Designing a minibinder against MJ1245

The target is MJ1245, an uncharacterized protein from Methanocaldococcus jannaschii. Its binding site combines an exposed strand edge and the adjoining sheet with a helical region bearing both nonpolar and charged side chains.

Target sequence: MTKRVLFELFVEEKNVGKAINIMTLAGITGFFLHKYRGLSPDKFKNLSKEELEDIEKVYEIIRDESDKAVVIGTVVKEEKAKKIEELLKEKMNNERWTVMKIPILKVKVHRV

Starting binder, 88 residues: DRIIDLKPYKDKKGEPMVNIEVTKSNGKSYSLSVSRKDYESKEAMRNALKRAVDEAEKFAKKHGESKYEAYLMLLHGIIRILQLLEAS

Co-folded model of the target and the binder:
């Protein structure tokens, strides 16, 4: 029973090629790629605490003003995810990146 | 330079929860737990975002970090969970 995660790597557009190379070096067998609207602290720093708590205001900012980012996703075992993270820390230590790991808890059962 | 772990668990009532754990490259971390009920109304979402703001402020004050950056990482997790709920 090997745990798998949906591994999502968020990078700036200029770094997509390097990020894919790192993930390929780690031995991924496939990936998917989408443009993504990133969030920037600068877009939120003028908001009051009450505005930061207002989901409609937050959605307006996301829709209207977001940094360009690319998400590169793959499904890997936790061990490979750690290898990718280590390579990112080594090879992209001066670049902005974010990893989100989403566990895949159950391969399956029957559907109810 | 940041890792966001979405960690599912069940609370003492058996309610499905997700802990959004953020770890920075300097090793400092913080987290926020949410449930499906947090997404069921505007008021529930307001309260979830308030908890995110409060946690971000606490982390920023304790460690001298940007509260807006900390808030945005928790917000990323909150929104990603919303997308996963909508896709299911």
């Amino acid at each position: 029973m090997t745990k798998r995660v949906l591994f999502e790597l968020f990078v700036e557009e200029k770094n997509v090629g390097k990020a894919i190379n790192i993930m390929t070096l780690a031995g991924i067998t496939g990936f998917f790629l989408h443009k993504y609207r990133g969030l920037s602290p600068d877009k939120f720093k003028n908001l009051s605490k009450e505005e930061l708590e207002d989901i409609e205001k937050v959605y307006e900012i996301i829709r209207d003003e977001s940094d360009k980012a690319v998400v590169i996703g793959t499904v890997v075992k936790e061990e490979k995810a750690k290898k990718i993270e280590e390579l990112l820390k080594e090879k992209m230590n001066n670049e902005r990146w974010t990893v989100m790991k989403i566990p895949i808890l159950k391969v399956k059962v029957h559907r109810v | 330079d940041r890792i966001i772990d979405l960690k599912p668990y069940k609370d003492k009532k058996g309610e499905p929860m997700v802990n959004i754990e953020v770890t920075k490259s300097n090793g400092k971390s913080y987290s926020l737990s949410v449930s499906r009920k947090d997404y069921e109304s505007k008021e529930a979402m307001r309260n979830a975002l308030k908890r995110a703001v409060d946690e971000a402020e606490k982390f920023a004050k304790k460690h001298g970090e940007s509260k807006y950056e900390a808030y945005l990482m928790l917000l990323h997790g909150i929104i990603r969970i919303l997308q996963l709920l909508e896709a299911s």

All structures and binding effects described here are computed predictions, not measurements. Each round mutates the parent sequence, meaning the best binder so far, which stays the same unless the mutations are carried forward.

1. Q: What happens with R to T at position 2 and E to W at position 69? A: Predicted binding is weaker. In the binder's first strand, T2 keeps the backbone hydrogen bonds to target W97 and V99 and removes a positive charge near target R96. In helix 3, W69 lies against target P41 and R96, while binder L84 loses contact with target I102. Neither mutation can be blamed alone.

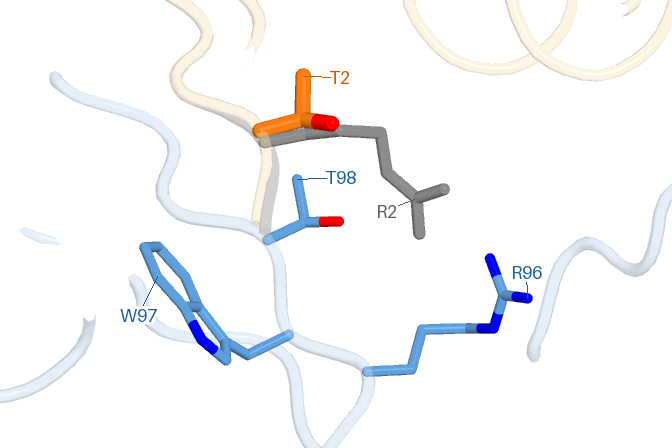
R to T at position 2 beside target R96, W97 and T98, with the old side chain gray, the new one orange and target residues blue. Each close-up shows one of several predicted models, with close polar atoms joined by dashes; some don't hold up in repeat predictions, and the text doesn't count them.

2. Q: How do I to V at position 4 and M to F at position 45 fare? A: The variant scores below the parent sequence. The shorter V4 keeps its backbone pairing and its contact with target M100 but no longer reaches target T98. F45, in helix 2, meets target I55 as methionine does. Thinner strand packing may contribute.

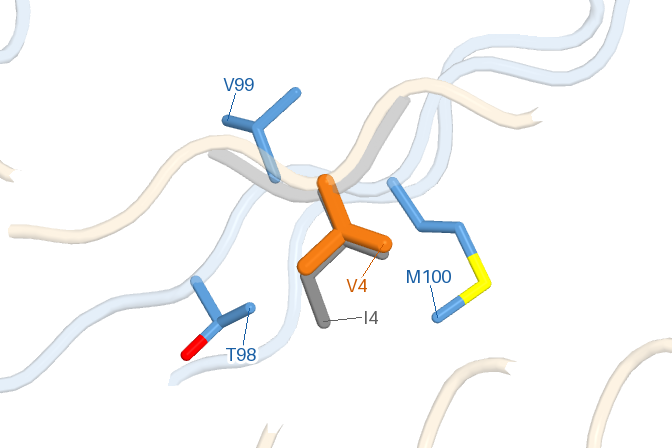
I to V at position 4, with target T98, V99 and M100.

3. Q: What does R to H at position 2 do? A: It is predicted to be beneficial and is carried forward. Histidine preserves the backbone bonds to target W97 and V99 and, being mostly uncharged, plausibly relieves repulsion from target R96. Binder H76 also gains a hydrogen bond to target Y36.

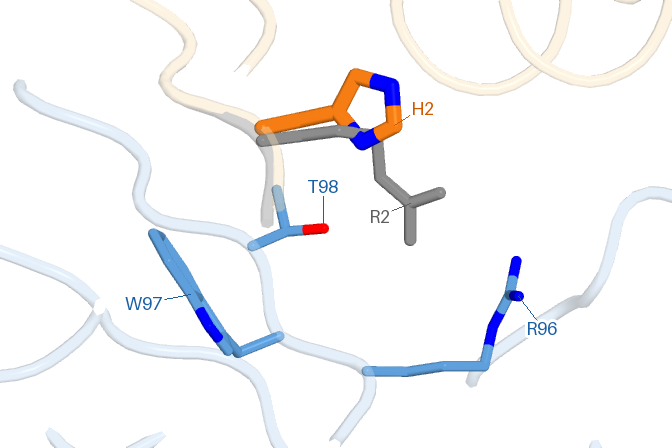
R to H at position 2, with target R96, W97 and T98.

4. Q: What about M to L at position 73? A: This is predicted to diminish binding. Either side chain on helix 3 only grazes target T98, so direct contact explains little. Binder Y71 and L75 both lose target F44, suggesting that the branched leucine alters how the helix sits.

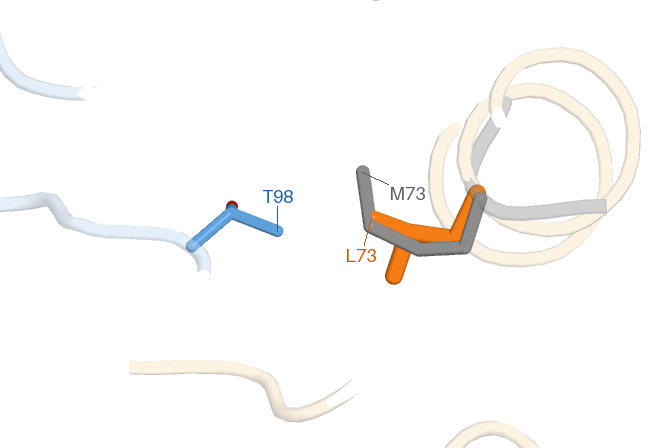
M to L at position 73, near target T98.

5. Q: What follows from H to Y at position 2 with S to D at position 33? A: The variant is expected to be a weaker binder. Y2 keeps the same backbone bonds, and position 33, in strand 3, makes no lasting target contact before or after. Binder L84 loses target I102, but the mutated residues' contacts offer no explanation.

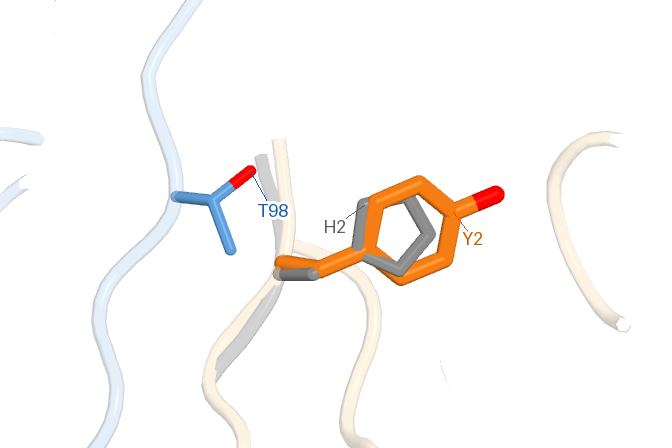
H to Y at position 2, near target T98.

6. Q: How does E to V at position 69 fare? A: It is predicted to be deleterious. Valine touches target P41 as glutamate does, but binder Y68 loses that proline and binder Y71 loses target F44. A beta-branched residue suits helices poorly and may unsettle these neighbors; the lost charge could also matter.

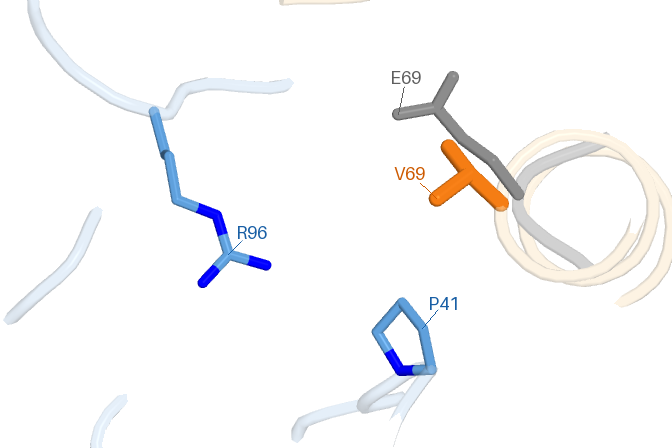
E to V at position 69, with target P41 and R96.

7. Q: What results from K to H at position 42 and E to F at position 69? A: Predicted binding is much weaker. On helix 2, position 42 trades a salt bridge with target E56 for contact with target I55, while F69 loses target P41 and finds no stable partner. Binder D54 also loses its bridge to target K49. Either mutation, or both, could be responsible.

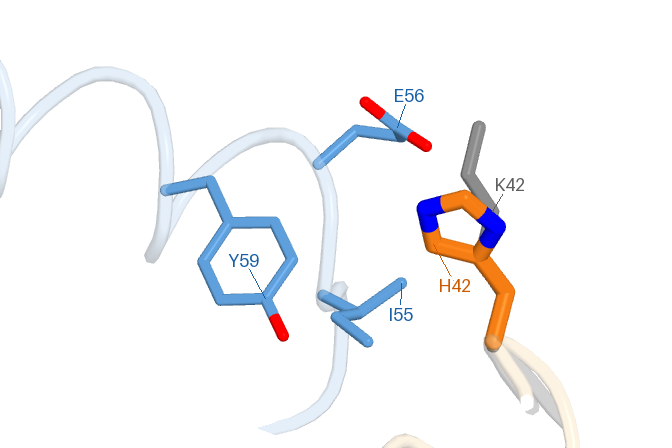
K to H at position 42, with target I55, E56 and Y59.

8. Q: What about D to G at position 1 with V to I at position 53? A: The pair is predicted to boost binding and joins the parent sequence. Position 1 is peripheral either way. On helix 2, V53 touches target K49 and L52, whereas I53 touches target L52 and E53. Binder I3 also gains target W97. Closer nonpolar packing may help, though neither mutation is isolated.

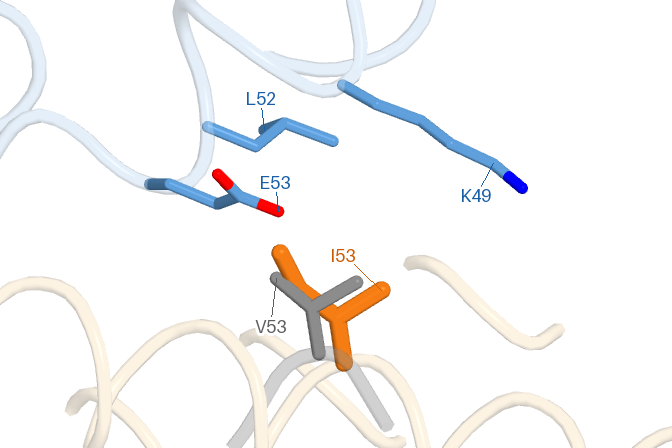
V to I at position 53, with target K49, L52 and E53.

9. Q: What do H to V at position 2 and Y to A at position 68 do? A: Together they are predicted to be neutral. V2 retains the backbone pairing. A68, on helix 3, keeps target K45 but gives up target P41 and F44, so the tyrosine ring appears dispensable in this combination.

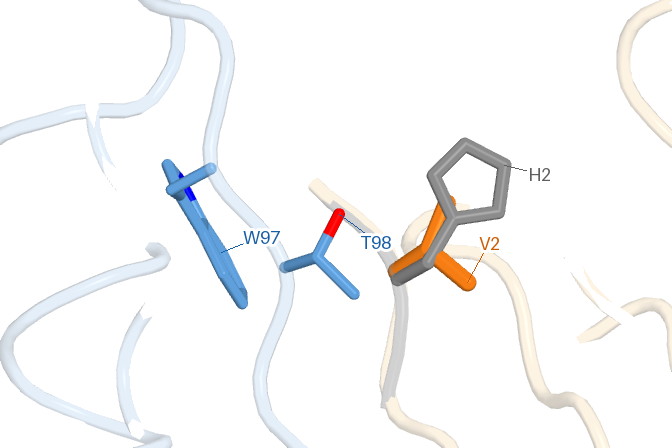
H to V at position 2, with target W97 and T98.

10. Q: How do D to E at position 5 and H to M at position 76 fare? A: The variant scores above the parent sequence and replaces it. In strand 1, E5 rests against target K101 instead of forming aspartate's salt bridge. In helix 3, M76 keeps target F10, exchanges target M100 for T98 and loses the hydrogen bond to target Y36. Flexible, nonpolar methionine may suit this sheet surface, but the credit belongs to the pair.

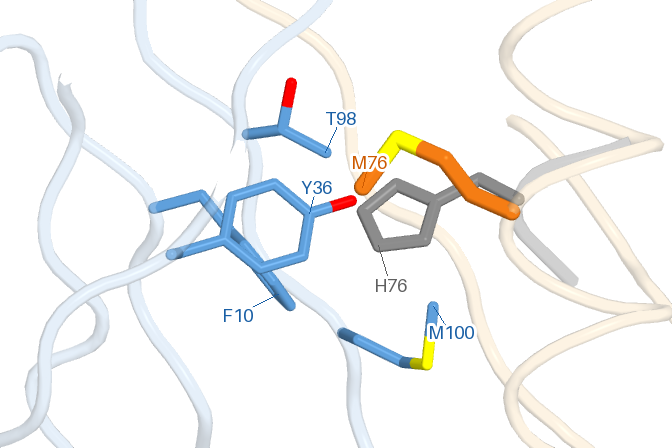
H to M at position 76, with target F10, Y36, T98 and M100.

11. Q: What happens with I to K at position 53 and I to Y at position 79? A: Predicted binding is weaker, and the binder shifts on the target. K53 leaves target K49, L52 and E53 to bridge to target D54, while Y79 moves from target Y59 to L39 and K43. Binder K42 and M45 lose target E56 and I55, respectively. The bulky tyrosine may force this rearrangement.

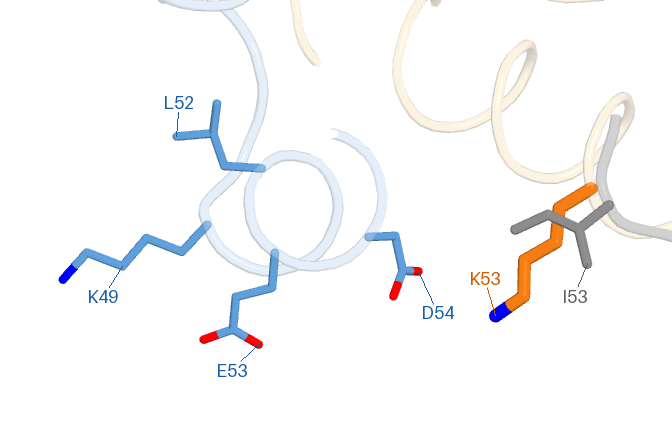
I to K at position 53, with target K49, L52, E53 and D54.

12. Q: What follows from E to R at position 5, R to K at position 46 and G to F at position 77? A: The variant scores far below the parent sequence. R5 puts positive charge beside target K101, and K46 lacks arginine's salt bridge to target E53 and hydrogen bond to the target E50 backbone. F77 adds packing against target F10 and M100. Poorer charge pairing and crowding are both plausible causes.

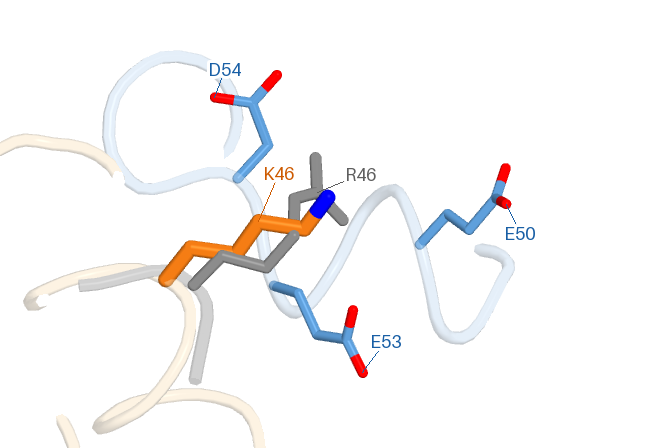
R to K at position 46, with target E50, E53 and D54.

13. Q: What about I to Y at position 3 with E to Q at position 69? A: They are predicted to diminish binding. Y3 still meets target E85, W97 and V99, and Q69 still meets target P41, leaving the cause unclear. Elsewhere, binder R46 loses packing with target E53, and binder M76 with target T98.

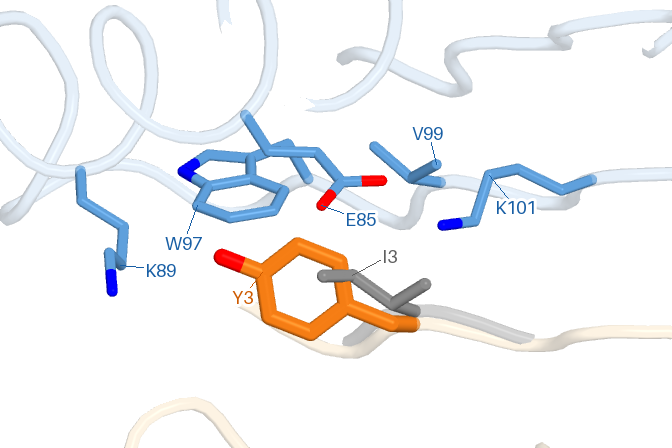
I to Y at position 3, with target E85, K89, W97, V99 and K101.

14. Q: What does M to N at position 73 do? A: Predicted binding is slightly weaker. Contact with target T98 remains marginal. As with leucine here, binder Y71 and L75 lose target F44, so methionine may support the interface indirectly.

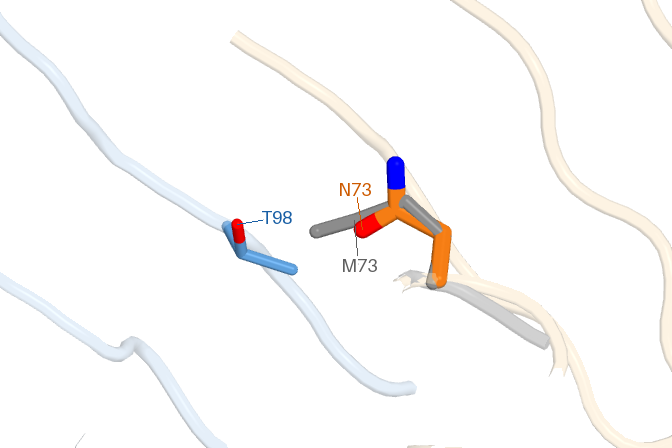
M to N at position 73, near target T98.

15. Q: How do L to I at position 6 and R to L at position 80 fare? A: The variant is expected to be a much weaker binder. I6 preserves the backbone bond to target K101 and contact with target I102. L80, on helix 3, still covers target M100 and I102 but cannot form arginine's salt bridge to target E8. That loss is the likeliest cause, although it is not tested alone.

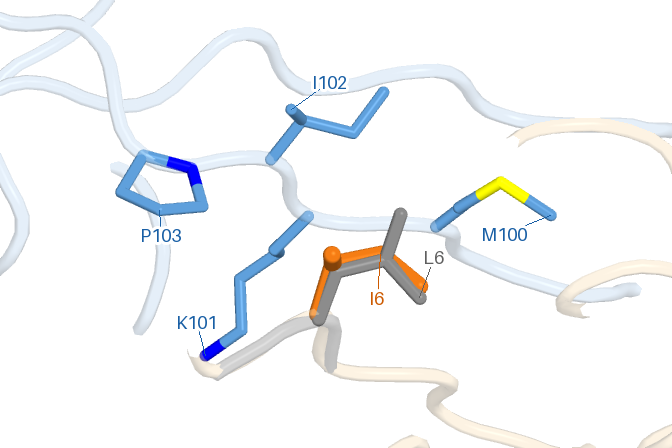
L to I at position 6, with target M100, K101, I102 and P103.

16. Q: What results from S to M at position 25, K to R at position 50 and I to L at position 79? A: The trio scores slightly above the parent sequence and is carried forward. From a loop, M25 settles against target K89, N93 and W97, a patch that serine hardly reaches. R50 adds a salt bridge to target E53, while L79 loosens contact with target Y59. The gains may narrowly outweigh that loss.

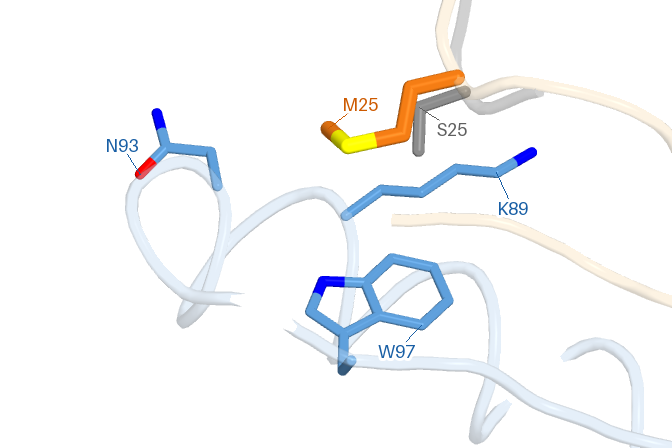
S to M at position 25, with target K89, N93 and W97.

17. Q: What happens with I to V at position 3, Y to L at position 71 and L to M at position 79? A: Predicted binding is essentially unchanged. V3 loses target W97, and L71 keeps target F44 but loses both packing and a hydrogen bond with target L52. M79 engages target I55, E56 and Y59, perhaps compensating.

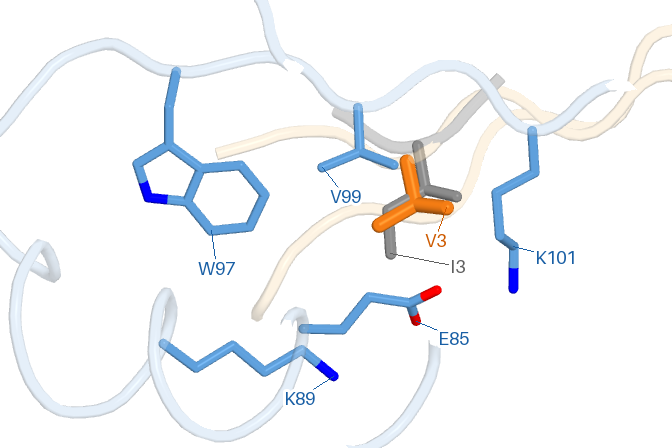
I to V at position 3, with target E85, K89, W97, V99 and K101.

18. Q: What about H to F at position 2 with M to W at position 25? A: The variant scores about level with the parent sequence. F2 keeps the backbone bonds, as every residue tried there does. W25 retains target K89 and W97 but loses target N93, suggesting that this patch accepts more than one large nonpolar side chain.

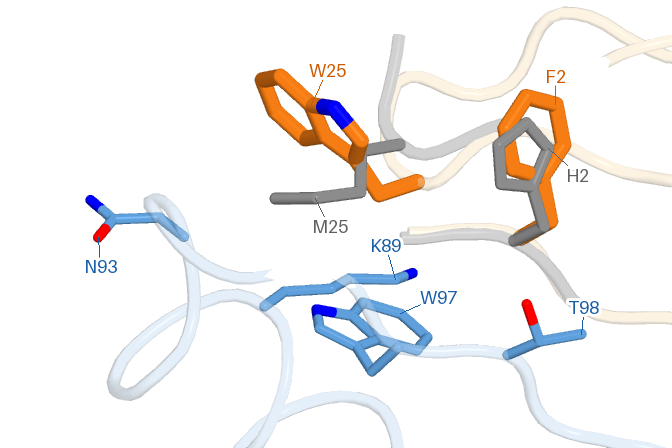
H to F at position 2 and M to W at position 25, with target K89, N93, W97 and T98.

19. Q: What does I to K at position 53 do alone? A: It is predicted to be neutral. Lysine's long chain keeps contact with target K49, L52 and E53 and adds a salt bridge to the last, while binder E5, R50 and D54 lose theirs. This points to Y79, alone or together with K53, as the problem in round 11, although the parent sequence differs.

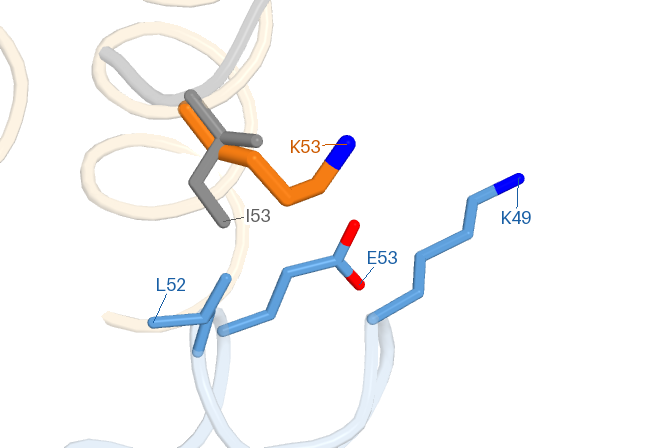
I to K at position 53, with target K49, L52 and E53.

The best design comes from round 16 and carries G1, H2, E5, M25, R50, I53, M76 and L79 in place of the starting residues. Its predicted binding is much stronger than that of the starting binder, and its interface is modelled with confidence.

Final sequence: GHIIELKPYKDKKGEPMVNIEVTKMNGKSYSLSVSRKDYESKEAMRNALRRAIDEAEKFAKKHGESKYEAYLMLLMGILRILQLLEAS

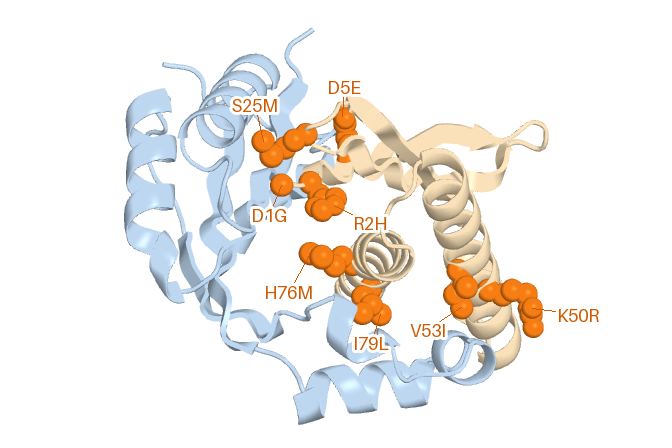
The final complex, with the target pale blue, the binder pale orange and side chains that differ from the start shown as orange spheres.

The predictions favor a binder strand whose positions 2, 4 and 6 pair through the backbone with target W97, V99 and K101, with aliphatic side chains at 3, 4 and 6. Histidine is preferred to arginine at position 2, and positive charge near target R96 or K101 looks best avoided. Methionines at binder positions 25 and 76 appear to suit the surfaces around target W97 and F10, respectively, though each arrives with other mutations.

On the helices, the predictions favor nonpolar packing from binder M45, L49, L72 and L75, bordered by complementary charges. Binder K42 pairs with target E56, binder R46 and R50 with target E53, binder D54 and E57 with target K49, and binder R80 with target E8. Each of the largest predicted losses replaces K42, R46 or R80, always alongside other mutations. Position 53 accepts isoleucine or lysine, and 79 appears to suit leucine or methionine better than tyrosine. The predictions also favor keeping binder E69 and M73: despite their modest contacts, every variant that replaces either scores below its parent sequence.